The target is a MoaD/ThiS family protein from Microbacteriaceae, one of a group of small sulfur carriers. The binding site spans a face of its β-sheet, a short helical stretch and the C-terminal tail. The binder is a nanobody, numbered sequentially rather than by an antibody scheme.

Target sequence: MRVRVRYFAAAKAAAGVAEELRDVDSGCTVDDLLVTAGLASLPVFGRSTFLVNGVAAARTQPLYDGDTLDVLPPFAGG

Starting nanobody: QVQLQESGGGLVQPGGSLRLSCIASGRTSSIEIVGWFRQVPGKERTFVSGIILGDGTTYYVNSVKGRFTISRDRAKNTVYLQMNSLKPEDTAVYYCAAQDDVTLESYWGQGTQVTVSS

A model of the two together, with the target as the first chain:
Amino acid sequence: MRVRVRYFAAAKAAAGVAEELRDVDSGCTVDDLLVTAGLASLPVFGRSTFLVNGVAAARTQPLYDGDTLDVLPPFAGG
Amino acid sequence: QVQLQESGGGLVQPGGSLRLSCIASGRTSSIEIVGWFRQVPGKERTFVSGIILGDGTTYYVNSVKGRFTISRDRAKNTVYLQMNSLKPEDTAVYYCAAQDDVTLESYWGQGTQVTVSS
């Protein structure tokens, strides 16, 4: 199964790429993808918002073939 | 380097509508994400809605989904929040925030008051 992952701002800087296609196993969650990508321990992803196909998603939400995952870091300050 | 100015707040009856505007000026070429937040006195700012400027992808907190619509006018460097079916619990100061995709800086406006009361 393939999932498109798009990273923005601080998440992009931490991931080192703006966008990638990742092959994932059936039942793969957002959390599982972050672990497999080597990103799960980085603080920016602990506070990021995740969208699956434009809809806010929990980190425990399963991913499916053709999904787009957007990783949006928190806004600083304020 | 980037200035944000909100407008469009005011007093409205329950069930009413308002449209907020967020005008960006300065070095905006790397701004990729714009969001709306709101704050009730004595509480932290909470996320309301956001938009990815590059492709127009929008996202919302559940409590406003179906009632609020975020949009953009790229020619005017403006992001809008159309707020319909307003409830007293929507009463807050609304802030626009922007995030630079290159410098990683975040920018905030000064806020606009929205009051929903009979």

On the target, the strands present R6, F8, T49, L51, D70 and L72, the helical stretch holds A10 and K12, and P73 through G78 form the tail. Every structure and outcome here is computed, with no experimental confirmation. Each round edits the best design so far, called the parent sequence.

## Round 1: T58S

Which binds more tightly, the T58S variant or the parent sequence?

Prediction: The variant, so T58S is carried forward. This CDR2 position only grazes target G54, with or without threonine's methyl group. Next door, binder Y59 gains a contact with target T49, so the benefit may be indirect.

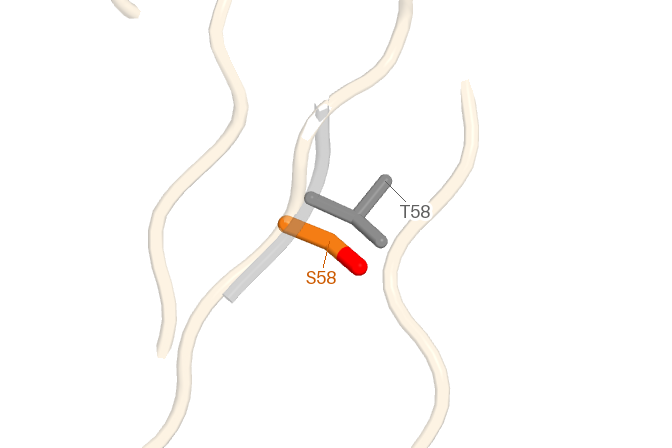
T58S, with no target residue near enough to draw; close-ups show old side chains in gray, new ones in orange and target residues in blue. Dashes in these pictures mark polar contacts in a single prediction; some don't hold up in repeat predictions, and the text doesn't count them.

## Round 2: Y59E

Would Y59E hurt how the binder sticks to the target?

Prediction: Yes, badly. The CDR2 tyrosine rests on target T49, L51 and L72, whereas the glutamate variant has no reliable binding position. A charge probably makes a poor substitute for a ring on this largely hydrophobic patch.

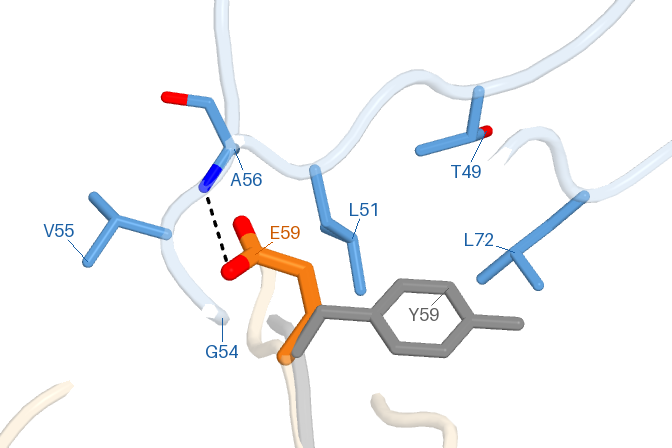
Y59E with target T49, L51 and L72.

## Round 3: I33F, L53H and Q99F

Does combining I33F, L53H and Q99F lose or gain affinity?

Prediction: It loses a great deal, and no dependable complex emerges. In the parent sequence, I33 in CDR1 touches target F8, L72 and F75, while Q99 in CDR3 meets A9 and F75 and hydrogen-bonds to the P74 backbone. Binder L53 makes no lasting contact. The new rings may crowd the interface, but no single edit can be blamed.

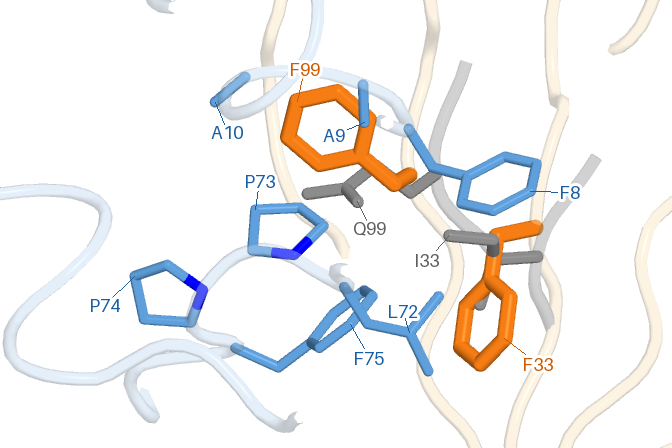
Q99F and I33F with target F8, A9, L72 and F75.

## Round 4: I33F, Q99Y and S106L

Should the combination of I33F, Q99Y and S106L be avoided?

Prediction: Yes, binding drops sharply. Again the binder cannot be placed with confidence. Besides enlarging positions 33 and 99, this set removes the CDR3 serine that hydrogen-bonds to the target's A76 backbone. Both triple variants share I33F and a ring at 99, which casts suspicion on those changes without separating them.

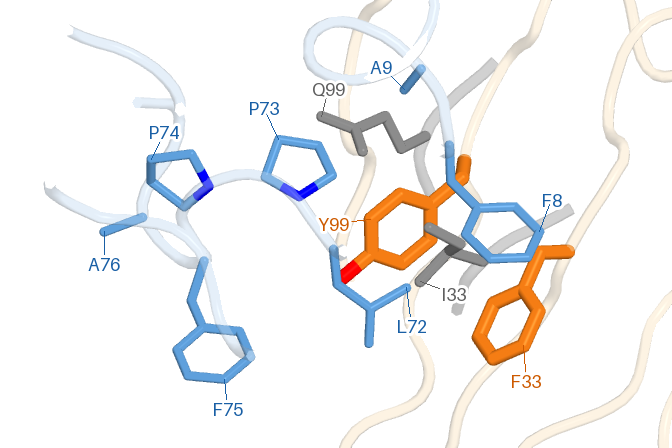
Q99Y and I33F with target F8, L72, P74 and F75.

## Round 5: Y59F

If we introduce Y59F, should we expect the binder to improve?

Prediction: No, expect a steep decline. Phenylalanine still covers target L51 and L72 and adds G54, but it loses T49, and binder I52 slips off L72. Only a hydroxyl is removed, so that group may help seat the ring, although no hydrogen bond from it is evident.

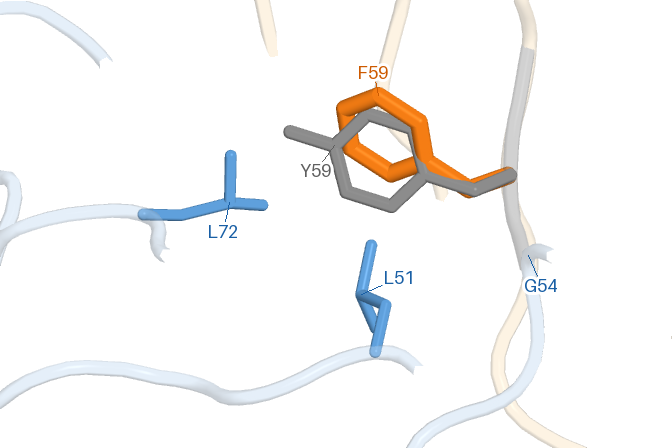
Y59F with target L51, G54 and L72, the old binder overlaid on the new pose.

## Round 6: G35Y, T57A and S106A

Do G35Y, T57A and S106A together reduce affinity?

Prediction: No, affinity seems to increase, and all three join the parent sequence. In CDR1, Y35 packs against target F75, which glycine hardly reached. A106 also meets F75, giving up serine's hydrogen bond to A76, while A57 only skims target L51 and G54.

Elsewhere, binder D101 gains target F8, I33 leaves F75, and Q99 loses A9 and its bond to P74. Better enclosure of F75 may outweigh these losses, though this round cannot divide the credit.

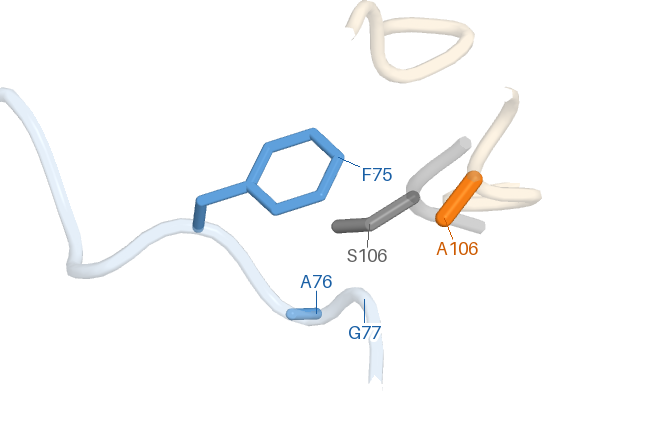
S106A with target F75, A76 and G77.

## Round 7: D101L

Between the D101L variant and the parent sequence, which holds the target more tightly?

Prediction: The parent sequence, by far. The CDR3 aspartate forms a salt bridge with target K12, hydrogen-bonds to the A9 backbone and touches F8. Leucine is similar in size but has no polar group, which may be why the variant finds no convincing pose.

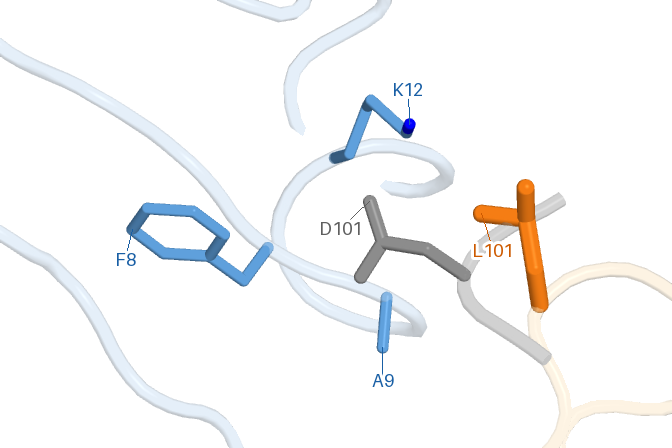
D101L with target F8, A9 and K12.

## Round 8: Y35G

Would reverting position 35 with Y35G hurt binding?

Prediction: Yes, severely. Glycine leaves target F75 almost untouched from this position. Binder I33 regains F75 and Q99 regains A9, but D101 loses F8 and W108 loses G77. This isolates one edit from round 6 and suggests that the tyrosine ring fills an important space beside F75.

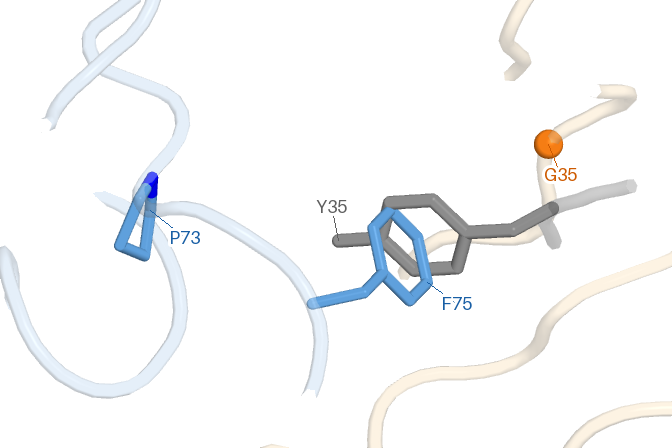
Y35G with target P73 and F75.

## Round 9: Q99L

Does the Q99L variant lose or gain affinity?

Prediction: It loses heavily. Leucine keeps glutamine's contact with target F75 and adds A9, while binder E32 loses F8. The contacts do not readily explain so large a drop, but extra hydrophobic contact here is evidently no guarantee of improvement.

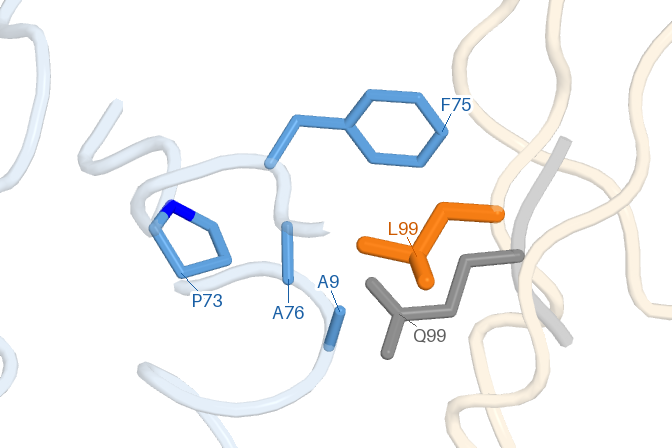
Q99L with target A9, P73, F75 and A76.

## Round 10: A57F

Should A57F be avoided?

Prediction: Yes, binding drops. Alanine lightly brushes target L51 and G54, whereas phenylalanine presses against N53 and G54. Target G77 also trades binder W108 for A106. This fairly polar edge of the site may offer little reward for a bulky ring.

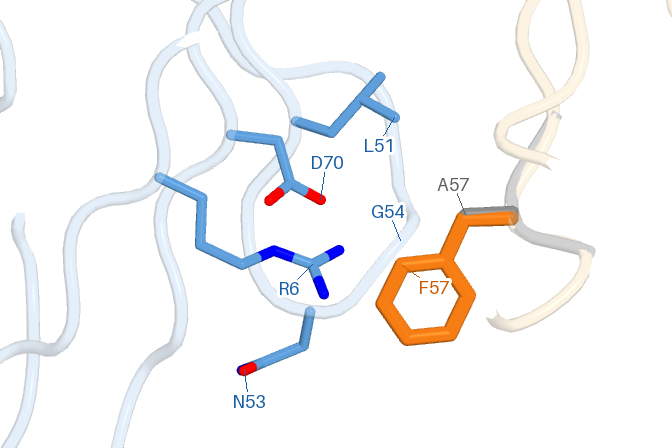
A57F with target L51, N53 and G54.

## Round 11: S58Q

With S58Q, should we expect a better binder?

Prediction: No, expect a large decline. Serine and glutamine both make only glancing contact with target G54, so the contacts leave this unexplained. Together with round 1, it hints that CDR2 prefers a small residue here.

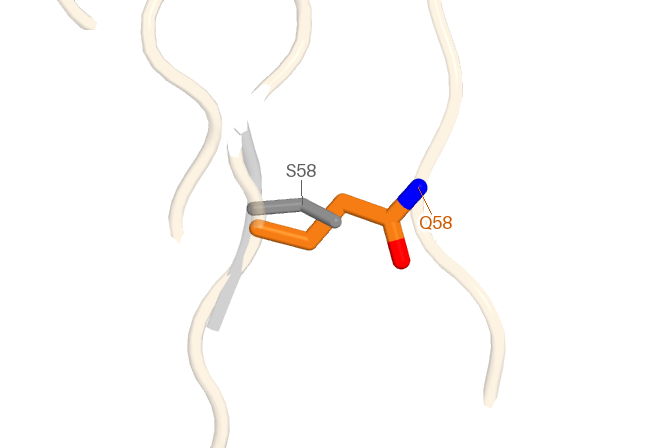
S58Q, with no target residue close enough to show.

## Round 12: A57R

Does A57R reduce the binder's affinity?

Prediction: Yes, affinity seems to fall sharply. Like phenylalanine, arginine reaches target N53 and G54, but it also brings a positive charge near target R6, the salt-bridge partner of binder D55. Repulsion added to bulk could explain why it fares worse than A57F.

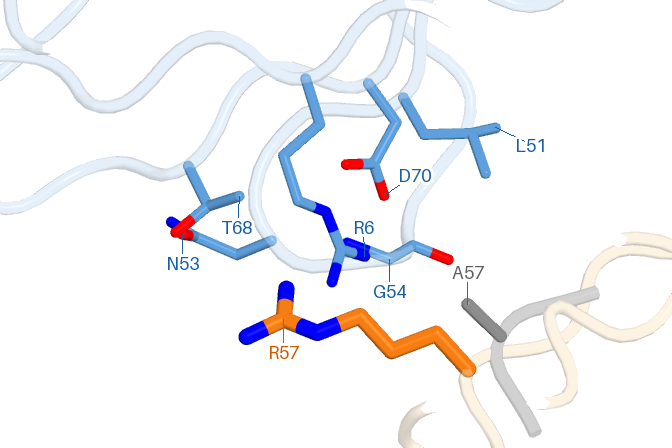
A57R with target R6, N53, G54 and D70.

## Round 13: Y35F, Y59L and A106K

Which binds more tightly, the parent sequence or a variant with Y35F, Y59L and A106K?

Prediction: The parent sequence, by a wide margin. Binder F35 and K106 both retain target F75, and F35 adds P73, but L59 keeps only L51, losing T49 and L72. Elsewhere, contacts shift toward target A9 and A13 and away from F8, A10 and G77. Reduced coverage at 59 is a plausible cause, though the edits are not separated.

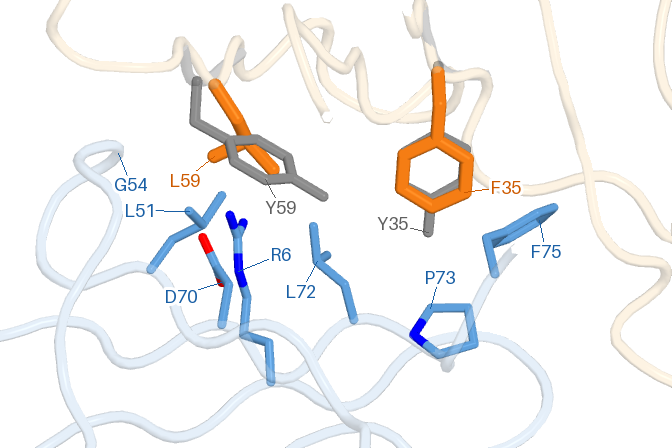
Y59L and Y35F with target L51, L72, P73 and F75, the old binder overlaid on the new pose.

## Round 14: Y59Q

Would Y59Q weaken the binder's hold?

Prediction: Yes, greatly. Glutamine merely skirts target T49, L51 and L72, where tyrosine sits snugly. Since phenylalanine also fares poorly, this position appears to need both the broad ring and its polar tip.

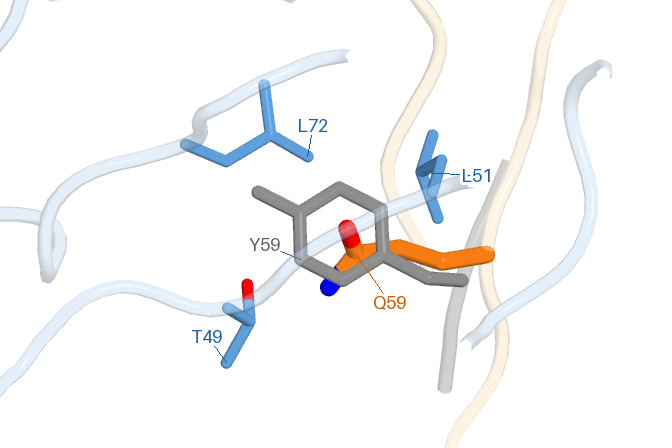
Y59Q with target T49, L51 and L72.

## Round 15: D101G

Is affinity lost or gained with D101G?

Prediction: It is lost. Aspartate's links to target F8, A9 and K12 give way to a hydrogen bond from the glycine backbone to K12. Binder E32 takes over the salt bridge to K12, and A106 gains target G77. That replacement charge pair may explain why the decline is milder than with leucine.

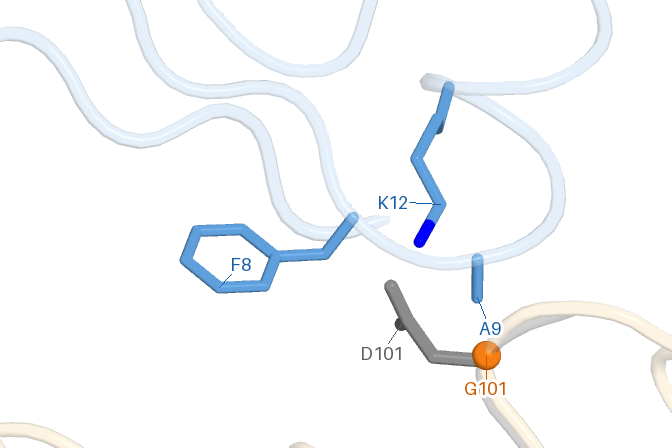
D101G with target F8, A9 and K12.

## Round 16: I52Q

Is I52Q an edit to avoid?

Prediction: Yes, binding falls steeply. The CDR2 isoleucine lies against target F8, D70 and L72, and with glutamine the complex has no trustworthy arrangement. A flexible, polar amide probably suits F8 and L72 less well than a branched hydrocarbon does.

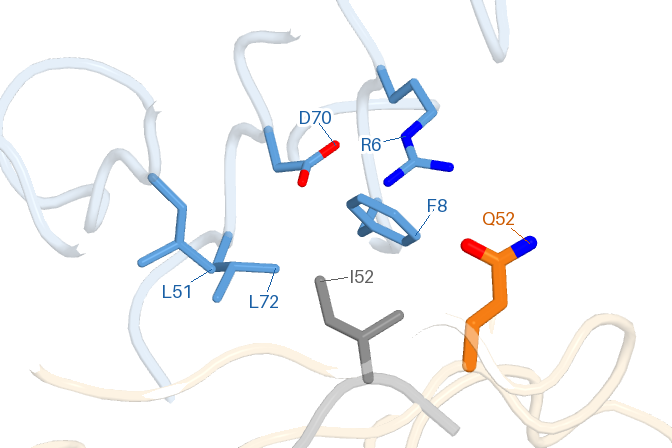
I52Q with target F8, D70 and L72.

## Round 17: D101Q

If we introduce D101Q, should the binder improve?

Prediction: No, expect a major decline. Glutamine touches target A9 and keeps the hydrogen bond to its backbone, but the K12 salt bridge disappears, and both this residue and binder E32 lose F8. All three replacements at 101 do worse, which points to the value of aspartate's negative charge.

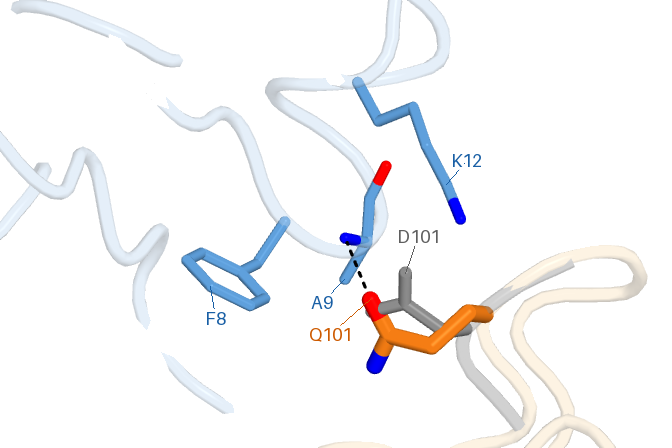
D101Q with target F8, A9 and K12.

## The resulting design

The best design comes from round 6 and carries G35Y, T57A, T58S and S106A. It is predicted to bind far better than the starting nanobody, with moderate confidence in the modelled interface.

Final sequence: QVQLQESGGGLVQPGGSLRLSCIASGRTSSIEIVYWFRQVPGKERTFVSGIILGDGASYYVNSVKGRFTISRDRAKNTVYLQMNSLKPEDTAVYYCAAQDDVTLEAYWGQGTQVTVSS

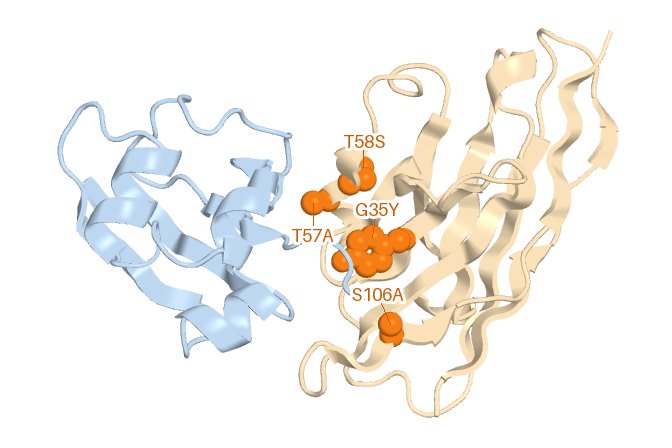
The final complex, with the target in pale blue, the binder in pale orange and side chains that differ from the start as orange spheres.

## What does this target want from a binder?

The predictions favor enclosing the target's F75 with binder Y35, F37, A97, Q99, A106 and W108. Of these, tyrosine at 35 and glutamine at 99 have the support of single edits. On the sheet, they favor a branched hydrophobic I52 against target F8 and L72, and a tyrosine, hydroxyl included, at 59 across T49, L51 and L72.

Two charge pairs flank this packing: binder D101 with target K12, and binder D55 with target R6, the latter untested by any edit. Small residues do best at binder positions 57 and 58. The predictions argue against bulk at either one, a positive charge near target R6, glutamine at 52 and loss of the aspartate at 101. Paired aromatics at 33 and 99 also look unfavorable, though they are tried only alongside other edits.